Nanobody substitutions against an NAD(P)H-hydrate epimerase

The target is NAD(P)H-hydrate epimerase from a Lachnospiraceae bacterium.

Target sequence: MEEYFSGNLSVPLSDCRSKCLGKKLICVAGVGNNGGDGACIAGIIKEKAIKNVETQLIVCGNLEKASWEFLYQLSVYKKLGGNVKFYKEEGDLRKEALSIDDKKSVIIVDALFGTGLAREVAGSFAALIAEMNELKSEGAVVVAVDVPSGINTDNGKVMGIAAFADATITFGYNKKGLITKTGKEYAGRVIVKDIGIPEEAYRKVMNA

Starting nanobody, numbered sequentially along the chain: EVQLVESGGGLVQAGGSLRLSCVASGITLEGNVLAWYRQPPGNERDWVATIFDGVTNYADSVKGRFTVSRDNAKNTLYLQMNSLEPEDTATYYCWDAFNQIWGQGTLVTVSS

Structure prediction before any mutation:
């Protein structure tokens, strides 16, 4: 993820430190393992102290249903001084995207759902995805973790609603659903990493 | 050296109250996701409550009767249990997500 932000955007985060004023990275995370990966990414950015990048984690879902990996990553992000909010209603994401400066670049990390999505997206998750899509249409950059949330990884079908990503960083192998006509349309530029966010890289960051 | 130690369990009549404590040593609880779990006799460990950054969540079976809280100065997690029922009989464990550790548990027995 870090290398993607520095290498694959037209204005990489590392290159913006001296030339660009303020970027905001907003991670929208579900409470499962994909959300844990999102929280991990936000923590890496926070820990590296990229001074012109503000981070915000927005959590959608109940901590009761959270995976143990997500709860761990949430604690890590908070102890690094990260800002955490829980998604309550339509408008909560937009408020974060525009709360500082209308001229700032906004990067949204879509970590709501990964490969485990089995039912149509509804409720607060659907509202959050709709806000991401609106913000993208207004110029925000959306990067999906593993799969655009709402896309079925096997067949590329939209499960109710799905996030339109500018890029998708997928782990292990390219998913069958991401190479379909519909999947390509939602996934944007697909970058395959041979393994997930490596536990070694994660632990290296946490131990630094 | 890193430990969570529960206390405050015991025998109580239905309708009564207990307050459980979980004292941490060797770690700081502030900023962590903390939870209470319980294991009824002969059953699996069930989630009871979670607290993170002032936000609390409860299992439906205890909502309105149990309150989780934290005292950062004492490095202690609490579970206030009111209107206890025989179904609340279990060993109660505290858990810290950041360190991924459990306490030893404290037994609560609710008699009818």
């Amino acid at each position: 993820m870090e290398e993607y932000f520095s290498g694959n955007l037209s204005v990489p985060l590392s290159d913006c430190r001296s030339k660009c004023l303020g970027k905001k990275l907003i991670c929208v995370a579900g409470v499962g393992n994909n959300g844990g990966d999102g929280a991990c990414i936000a923590g890496i950015i926070k820990e590296k102290a990229i001074k012109n990048v503000e981070t915000q984690l927005i959590v959608c879902g109940n901590l009761e249903k959270a995976s143990w990996e997500f709860l761990y990553q949430l604690s890590v992000y908070k102890k690094l001084g990260g800002n955490v909010k829980f998604y309550k209603e339509e408008g909560d994401l937009r408020k974060e995207a525009l709360s500082i400066d209308d001229k700032k670049s906004v990067i949204i990390v879509d970590a709501l759902f990964g490969t485990g999505l089995a039912r149509e997206v509804a409720g607060s998750f659907a509202a959050l995805i709709a806000e991401m899509n609106e913000l993208k249409s207004e110029g925000a950059v959306v990067v999906a973790v593993d799969v655009p949330s709402g896309i079925n990884t096997d067949n590329g079908k939209v499960m109710g609603i799905a996030a339109f990503a500018d890029a998708t960083i997928t782990f292990g192998y390219n998913k069958k659903g991401l190479i379909t006509k519909t999947g390509k349309e939602y996934a944007g530029r697909v970058i395959v990493k041979d393994i997930g966010i490596p536990e070694e890289a994660y632990r290296k960051v946490m131990n630094a | 050296e890193v430990q969570l130690v529960e206390s405050g369990g015991g025998l109580v009549q239905a309708g009564g109250s207990l307050r459980l404590s979980c004292v941490a040593s060797g770690i700081t609880l502030e900023g962590n996701v903390l939870a209470w779990y319980r294991q009824p006799p002969g059953n699996e460990r069930d989630w009871v409550a979670t607290i993170f950054d002032g936000v609390t969540n409860y299992a439906d079976s205890v909502k309105g009767r149990f309150t989780v809280s934290r005292d950062n100065a004492k490095n202690t997690l609490y579970l206030q249990m009111n209107s206890l029922e025989p179904e609340d009989t279990a060993t109660y464990y505290c858990w810290d997500a950041f360190n991924q550790i459990w306490g030893q548990g404290t037994l609560v027995t609710v008699s009818s």

All structures and binding effects described here are computed predictions, and none has been measured.

The first mutant, D53E, greatly reduces predicted binding. In CDR2 of the binder, D53 forms a salt bridge with target K78. Glutamate keeps the charge and adds only a methylene group, yet no reliable complex is modelled, so the cause is unclear. The starting design remains the parent sequence.

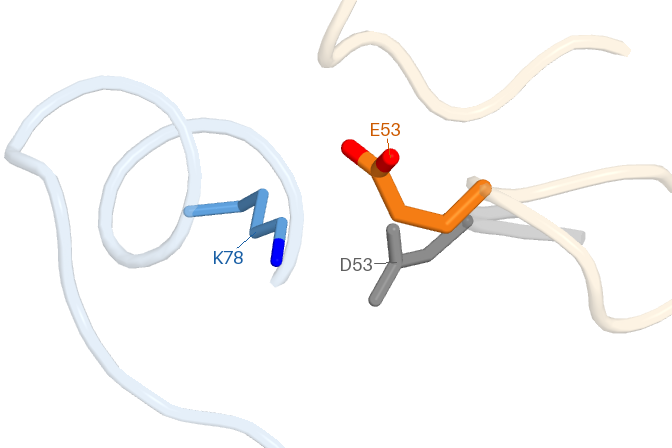
D53E beside target K78, with the old side chain gray, the new one orange and the target blue. In every panel, a dashed line is a polar contact in that particular model; only those that persist from model to model count as bonds in the text.

With D53N+Y58F+F98S, predicted binding is again much reduced, and the binder cannot be placed with confidence. N53 lacks the charge that pairs with target K78, and S98 lacks the CDR3 ring that lies against target S75, V76 and K79. Y58 only grazes target E64 in the parent, making the other two substitutions likelier causes.

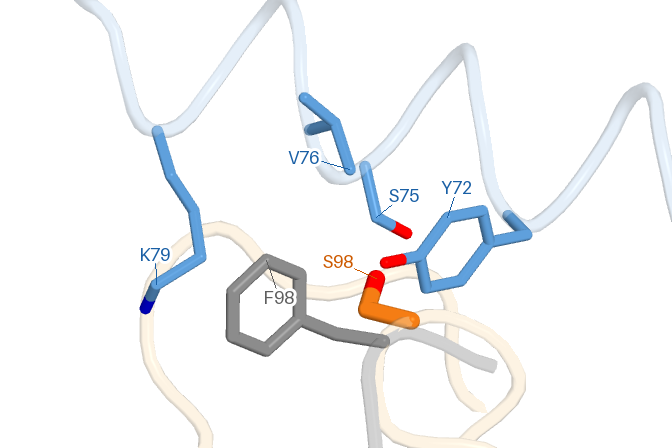
F98S with target Y72, S75, V76 and K79.

T28E+A97G+Q100N also sharply reduces predicted binding and leaves the binding mode unresolved. In the parent, T28 brushes target K79, while A97 and Q100 rest on target L71 and Y72. Trimming both CDR3 side chains may weaken their fit to this helix, and glycine may loosen the loop.

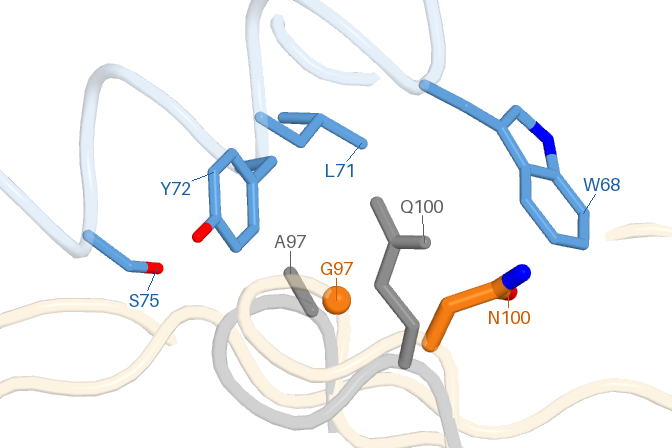
A97G and Q100N with target W68, L71, Y72 and S75.

N57A greatly improves predicted binding. The CDR2 asparagine makes only glancing contact with target N62 and L63, whereas alanine settles against L63. A methyl group probably suits the leucine better than a polar amide that must shed water to approach it. Binder T28 also gains a backbone hydrogen bond to target K79. This mutant becomes the parent sequence.

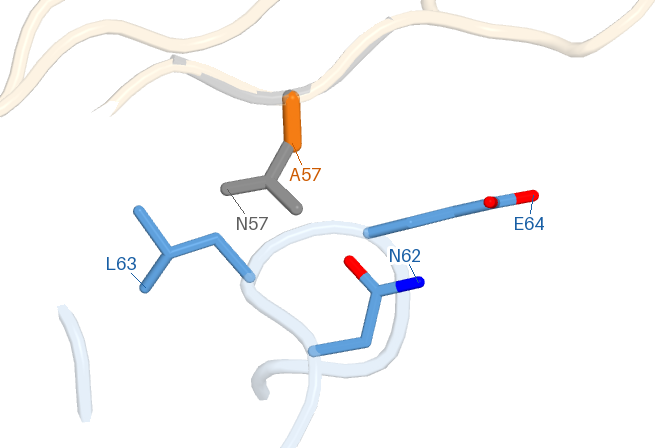
N57A with target N62, L63 and E64.

Predicted binding is strongly reduced by W95F. The CDR3 tryptophan spans target W68 and L71, but phenylalanine reaches only W68, and framework Y37 loses its hydrogen bond to that residue. The larger indole appears necessary to fill this hydrophobic site.

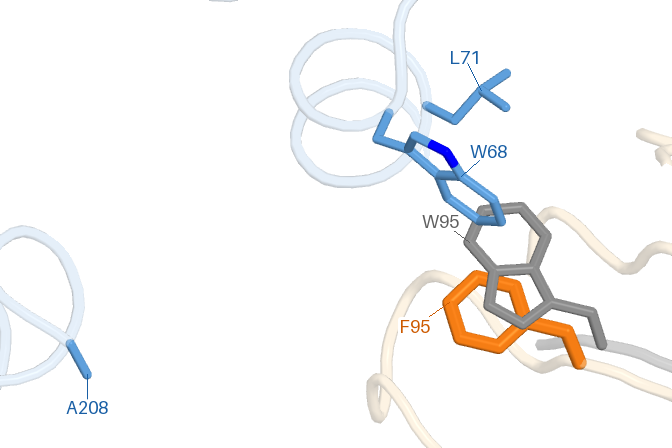
W95F with target W68, L71 and A208.

F98Y improves predicted binding and joins the parent sequence. Tyrosine covers the same target residues as phenylalanine, S75, V76 and K79, so its direct contacts do not explain the gain. Elsewhere, binder Y37 now presses against target W68 and binder A57 against target E64, suggesting a small adjustment of the whole interface.

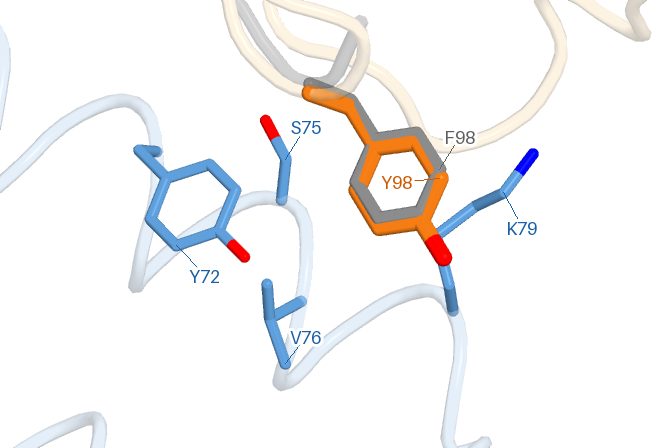
F98Y with target Y72, S75, V76 and K79.

For Y98H, predicted binding is markedly reduced. Histidine still meets target S75, V76 and K79, and binder V33 even adds contact with S75. The smaller, more polar imidazole may bury the valine and the lysine's hydrocarbon stem less effectively than a six-membered ring. Y98 is retained.

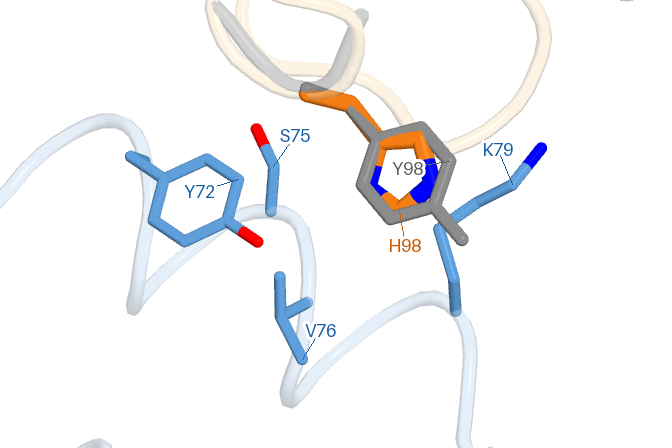
Y98H with target Y72, S75, V76 and K79.

N32S+D53E+A97I leaves predicted binding essentially unchanged, and the parent stands. S32 gives up the asparagine's hydrogen bond to target K79. I97 extends from target L71 to W68 and Y72, but binder Y37 loses its hold on W68 and binder W95 its contact with L71, so gains and losses may cancel. E53 maintains the salt bridge with target K78, showing that glutamate can be accommodated in this changed background.

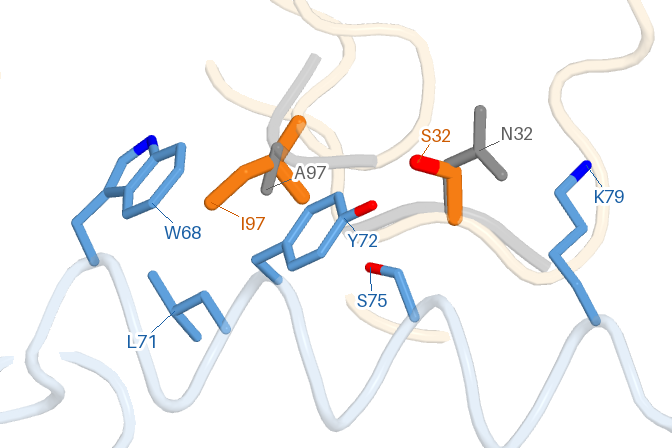
A97I and N32S with target W68, L71, Y72, S75 and K79.

The mutant W95M+A97F+Y98I shows greatly reduced predicted binding. F97 adds contact with target W68, and I98 keeps the tyrosine's neighbors, but M95 fails to reach target L71, as F95 did. Hydrogen bonds from the binder's E30 backbone to target K79 and from Y37 to target W68 also disappear. Hydrophobic character alone seems insufficient across these CDR3 positions.

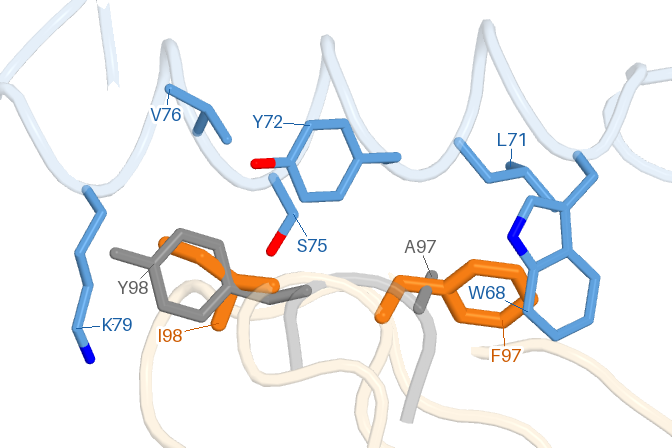
Y98I and A97F with target W68, L71, Y72, S75, V76 and K79.

G31D+F52Y+Y98F reduces predicted binding severely, with no dependable model of the complex. Parent G31 lightly touches target S75, K78 and K79, and Y98F reverses an earlier gain. F52 nestles among target L74, K78, V84 and F86, where an added hydroxyl could be crowded or lack a partner, although this mutant does not isolate that effect.

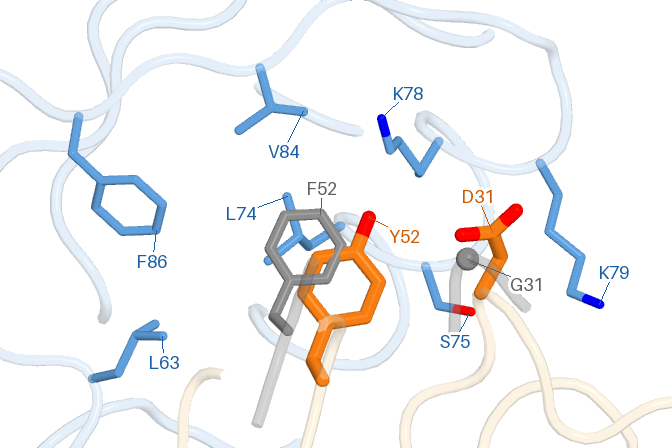
F52Y and G31D with target L63, L74, S75, K78, K79, V84 and F86.

After V55Y, predicted binding is about the same. The CDR2 valine contacts target L63 and F86, while tyrosine keeps only F86. The position evidently has room for a ring but gains nothing from it, and the substitution is not carried forward.

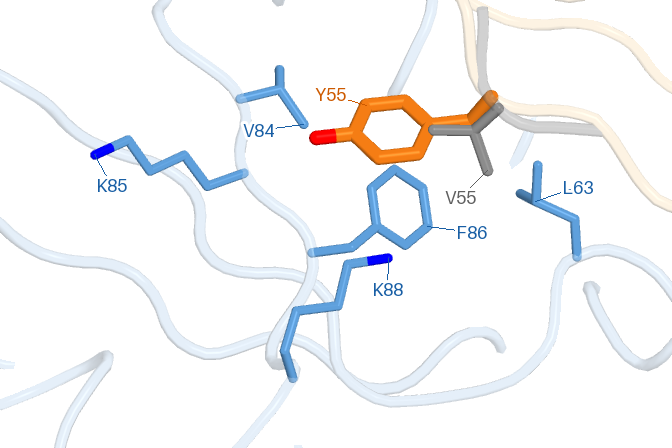
V55Y with target L63, V84, K85, F86 and K88.

V33L+T50W+A57L causes a large reduction in predicted binding, and the binder's placement becomes uncertain. In the parent, V33 fits against target L71 and L74, with a backbone hydrogen bond to S75. T50 lies near target L63, and A57 touches L63 and E64. Enlarging all three side chains plausibly overfills the interface.

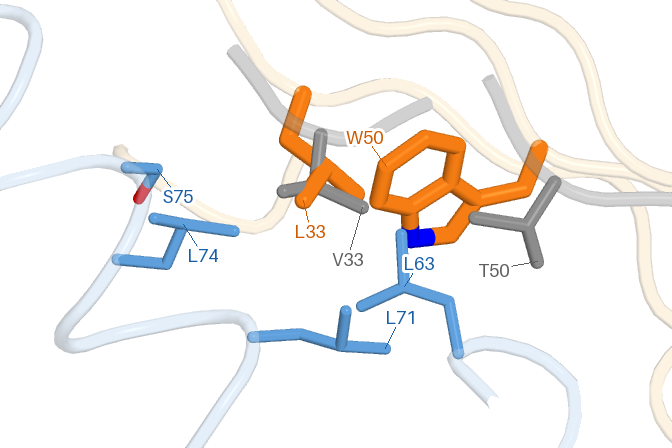
V33L and T50W with target L63, L71, L74 and S75.

Predicted binding is much reduced for A57S+A97G+Y98L. S57 loses contact with target L63 and G97 with target L71, while binder Y37 disengages from target W68. L98 adds target Y72 to the tyrosine's contacts, but the gains do not offset the losses. The two alanine methyl groups may matter despite their size, though the missing ring could also contribute.

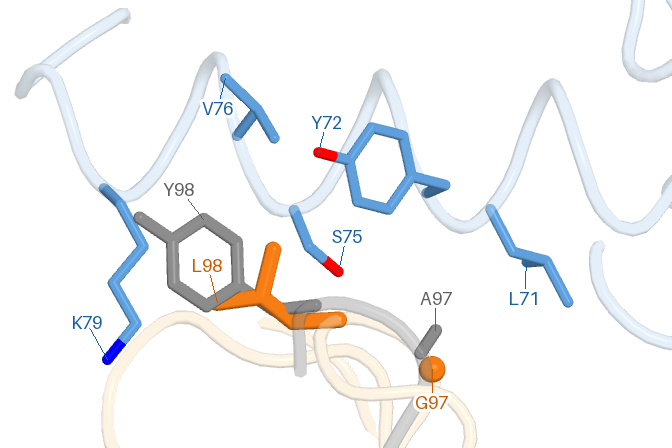
Y98L and A97G with target L71, Y72, S75, V76 and K79.

E30D leaves predicted binding effectively unchanged and is not adopted. Both CDR1 residues hydrogen-bond to target K79 through the backbone, which probably explains why side-chain length matters little.

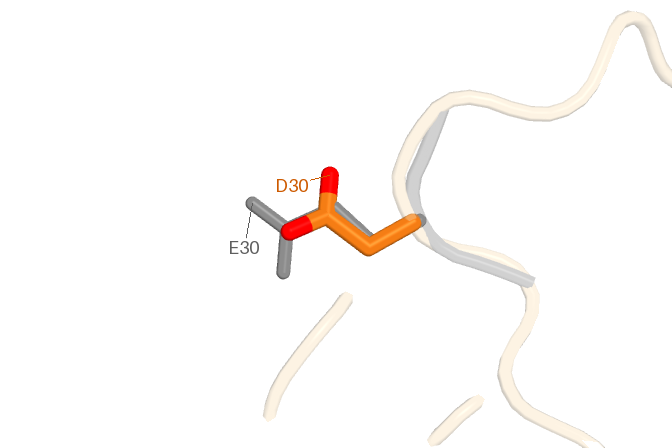
E30D, with no target residue close enough to be drawn.

With A57K, predicted binding is greatly reduced. Lysine keeps contact with target L63 and trades E64 for F86. Some new packing appears, but binder T28 loses its backbone hydrogen bond to target K79, N32 its packing against K79, and V33 its contact with target L71. The long, charged side chain seems to shift the binder and disturb CDR1.

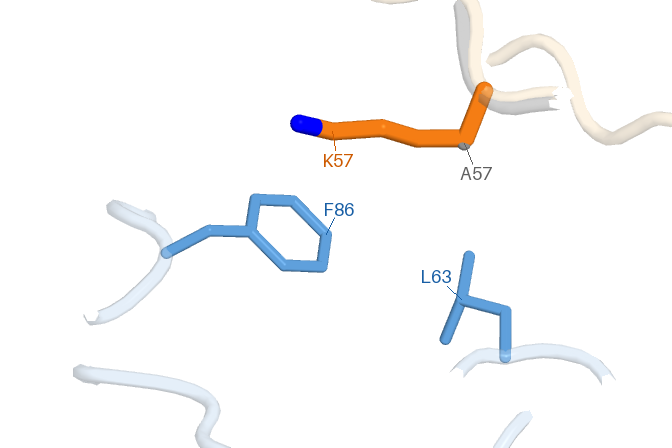
A57K with target L63 and F86.

N32S+V55E+N99Y improves predicted binding and becomes the parent sequence. E55 gives up the valine's contact with target L63, stays against F86 and forms a salt bridge with K88, while binder T50 closes on L63. S32 preserves the hydrogen bond to target K79 with less packing, and Y99 just reaches K79, where N99 had no lasting contact. The new charge pair is an attractive explanation, but the three contributions cannot be separated.

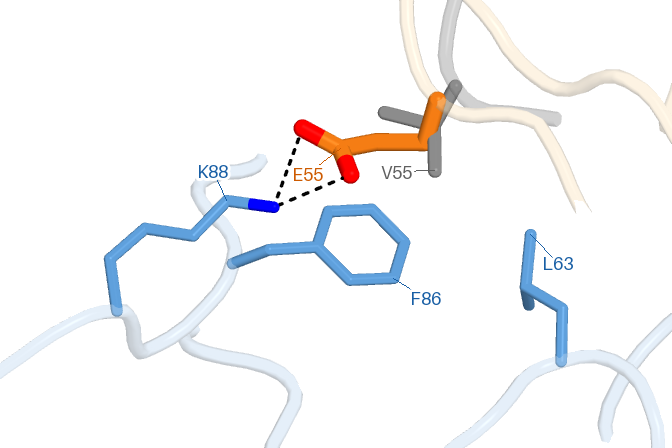
V55E with target L63, F86 and K88.

G31D produces no appreciable change in predicted binding and is not kept. Aspartate lies against target K78 and K79 more fully than glycine does, but forms no salt bridge. Its tolerance here adds to the suspicion that F52Y harmed the earlier mutant containing both.

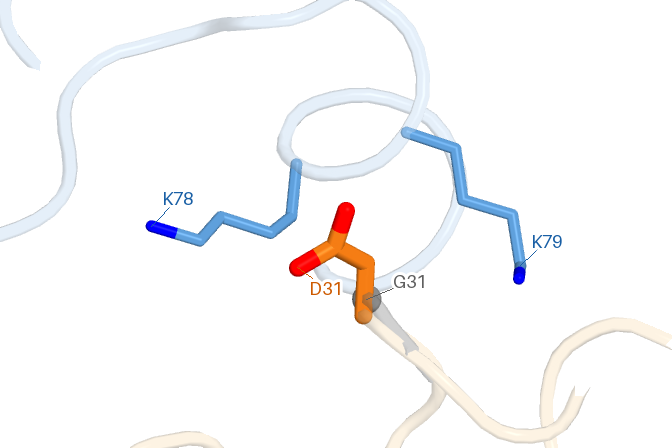
G31D with target K78 and K79.

The best design overall is N32S+V55E+N57A+F98Y+N99Y, with greatly improved predicted binding relative to the start and a confidently modelled interface.

Final sequence: EVQLVESGGGLVQAGGSLRLSCVASGITLEGSVLAWYRQPPGNERDWVATIFDGETAYADSVKGRFTVSRDNAKNTLYLQMNSLEPEDTATYYCWDAYYQIWGQGTLVTVSS

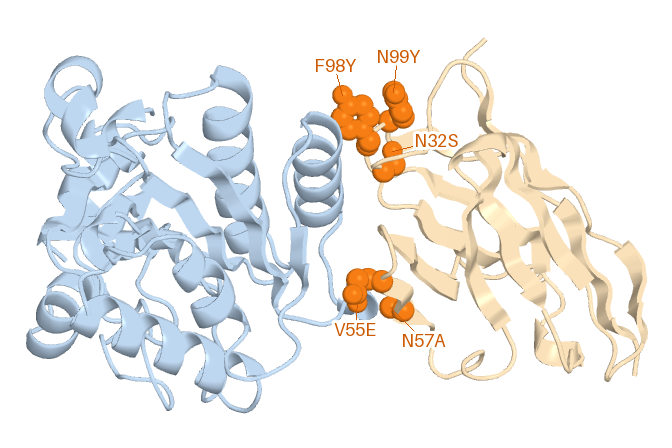
The final complex, with the target pale blue, the binder pale orange and the substituted side chains as orange spheres.

Against this target, the predictions favor closely fitted nonpolar side chains bordered by polar contacts. Binder W95 covers target W68 and L71, supported by A97 and framework Y37 and W102. Position 98 prefers a six-membered aromatic ring, ideally tyrosine, over target S75, V76 and K79. Binder V33 and F52 occupy the hydrophobic surface around target L74, and position 57 does best with a small nonpolar residue, alanine, beside target L63.

The target's lysines supply polar partners: K78 for binder D53, K88 for E55, and K79 for S32 and the CDR1 backbone. Positions 30, 31 and 55 tolerate some variation, and an untested weakness remains where binder D60 lies near the like charge of target E64. The predictions argue against a smaller residue at 95, histidine at 98, and lysine or asparagine at 57. Glycine at 97, tyrosine at 52 and extra bulk at 33 and 50 also warrant caution, although each appears only alongside other substitutions.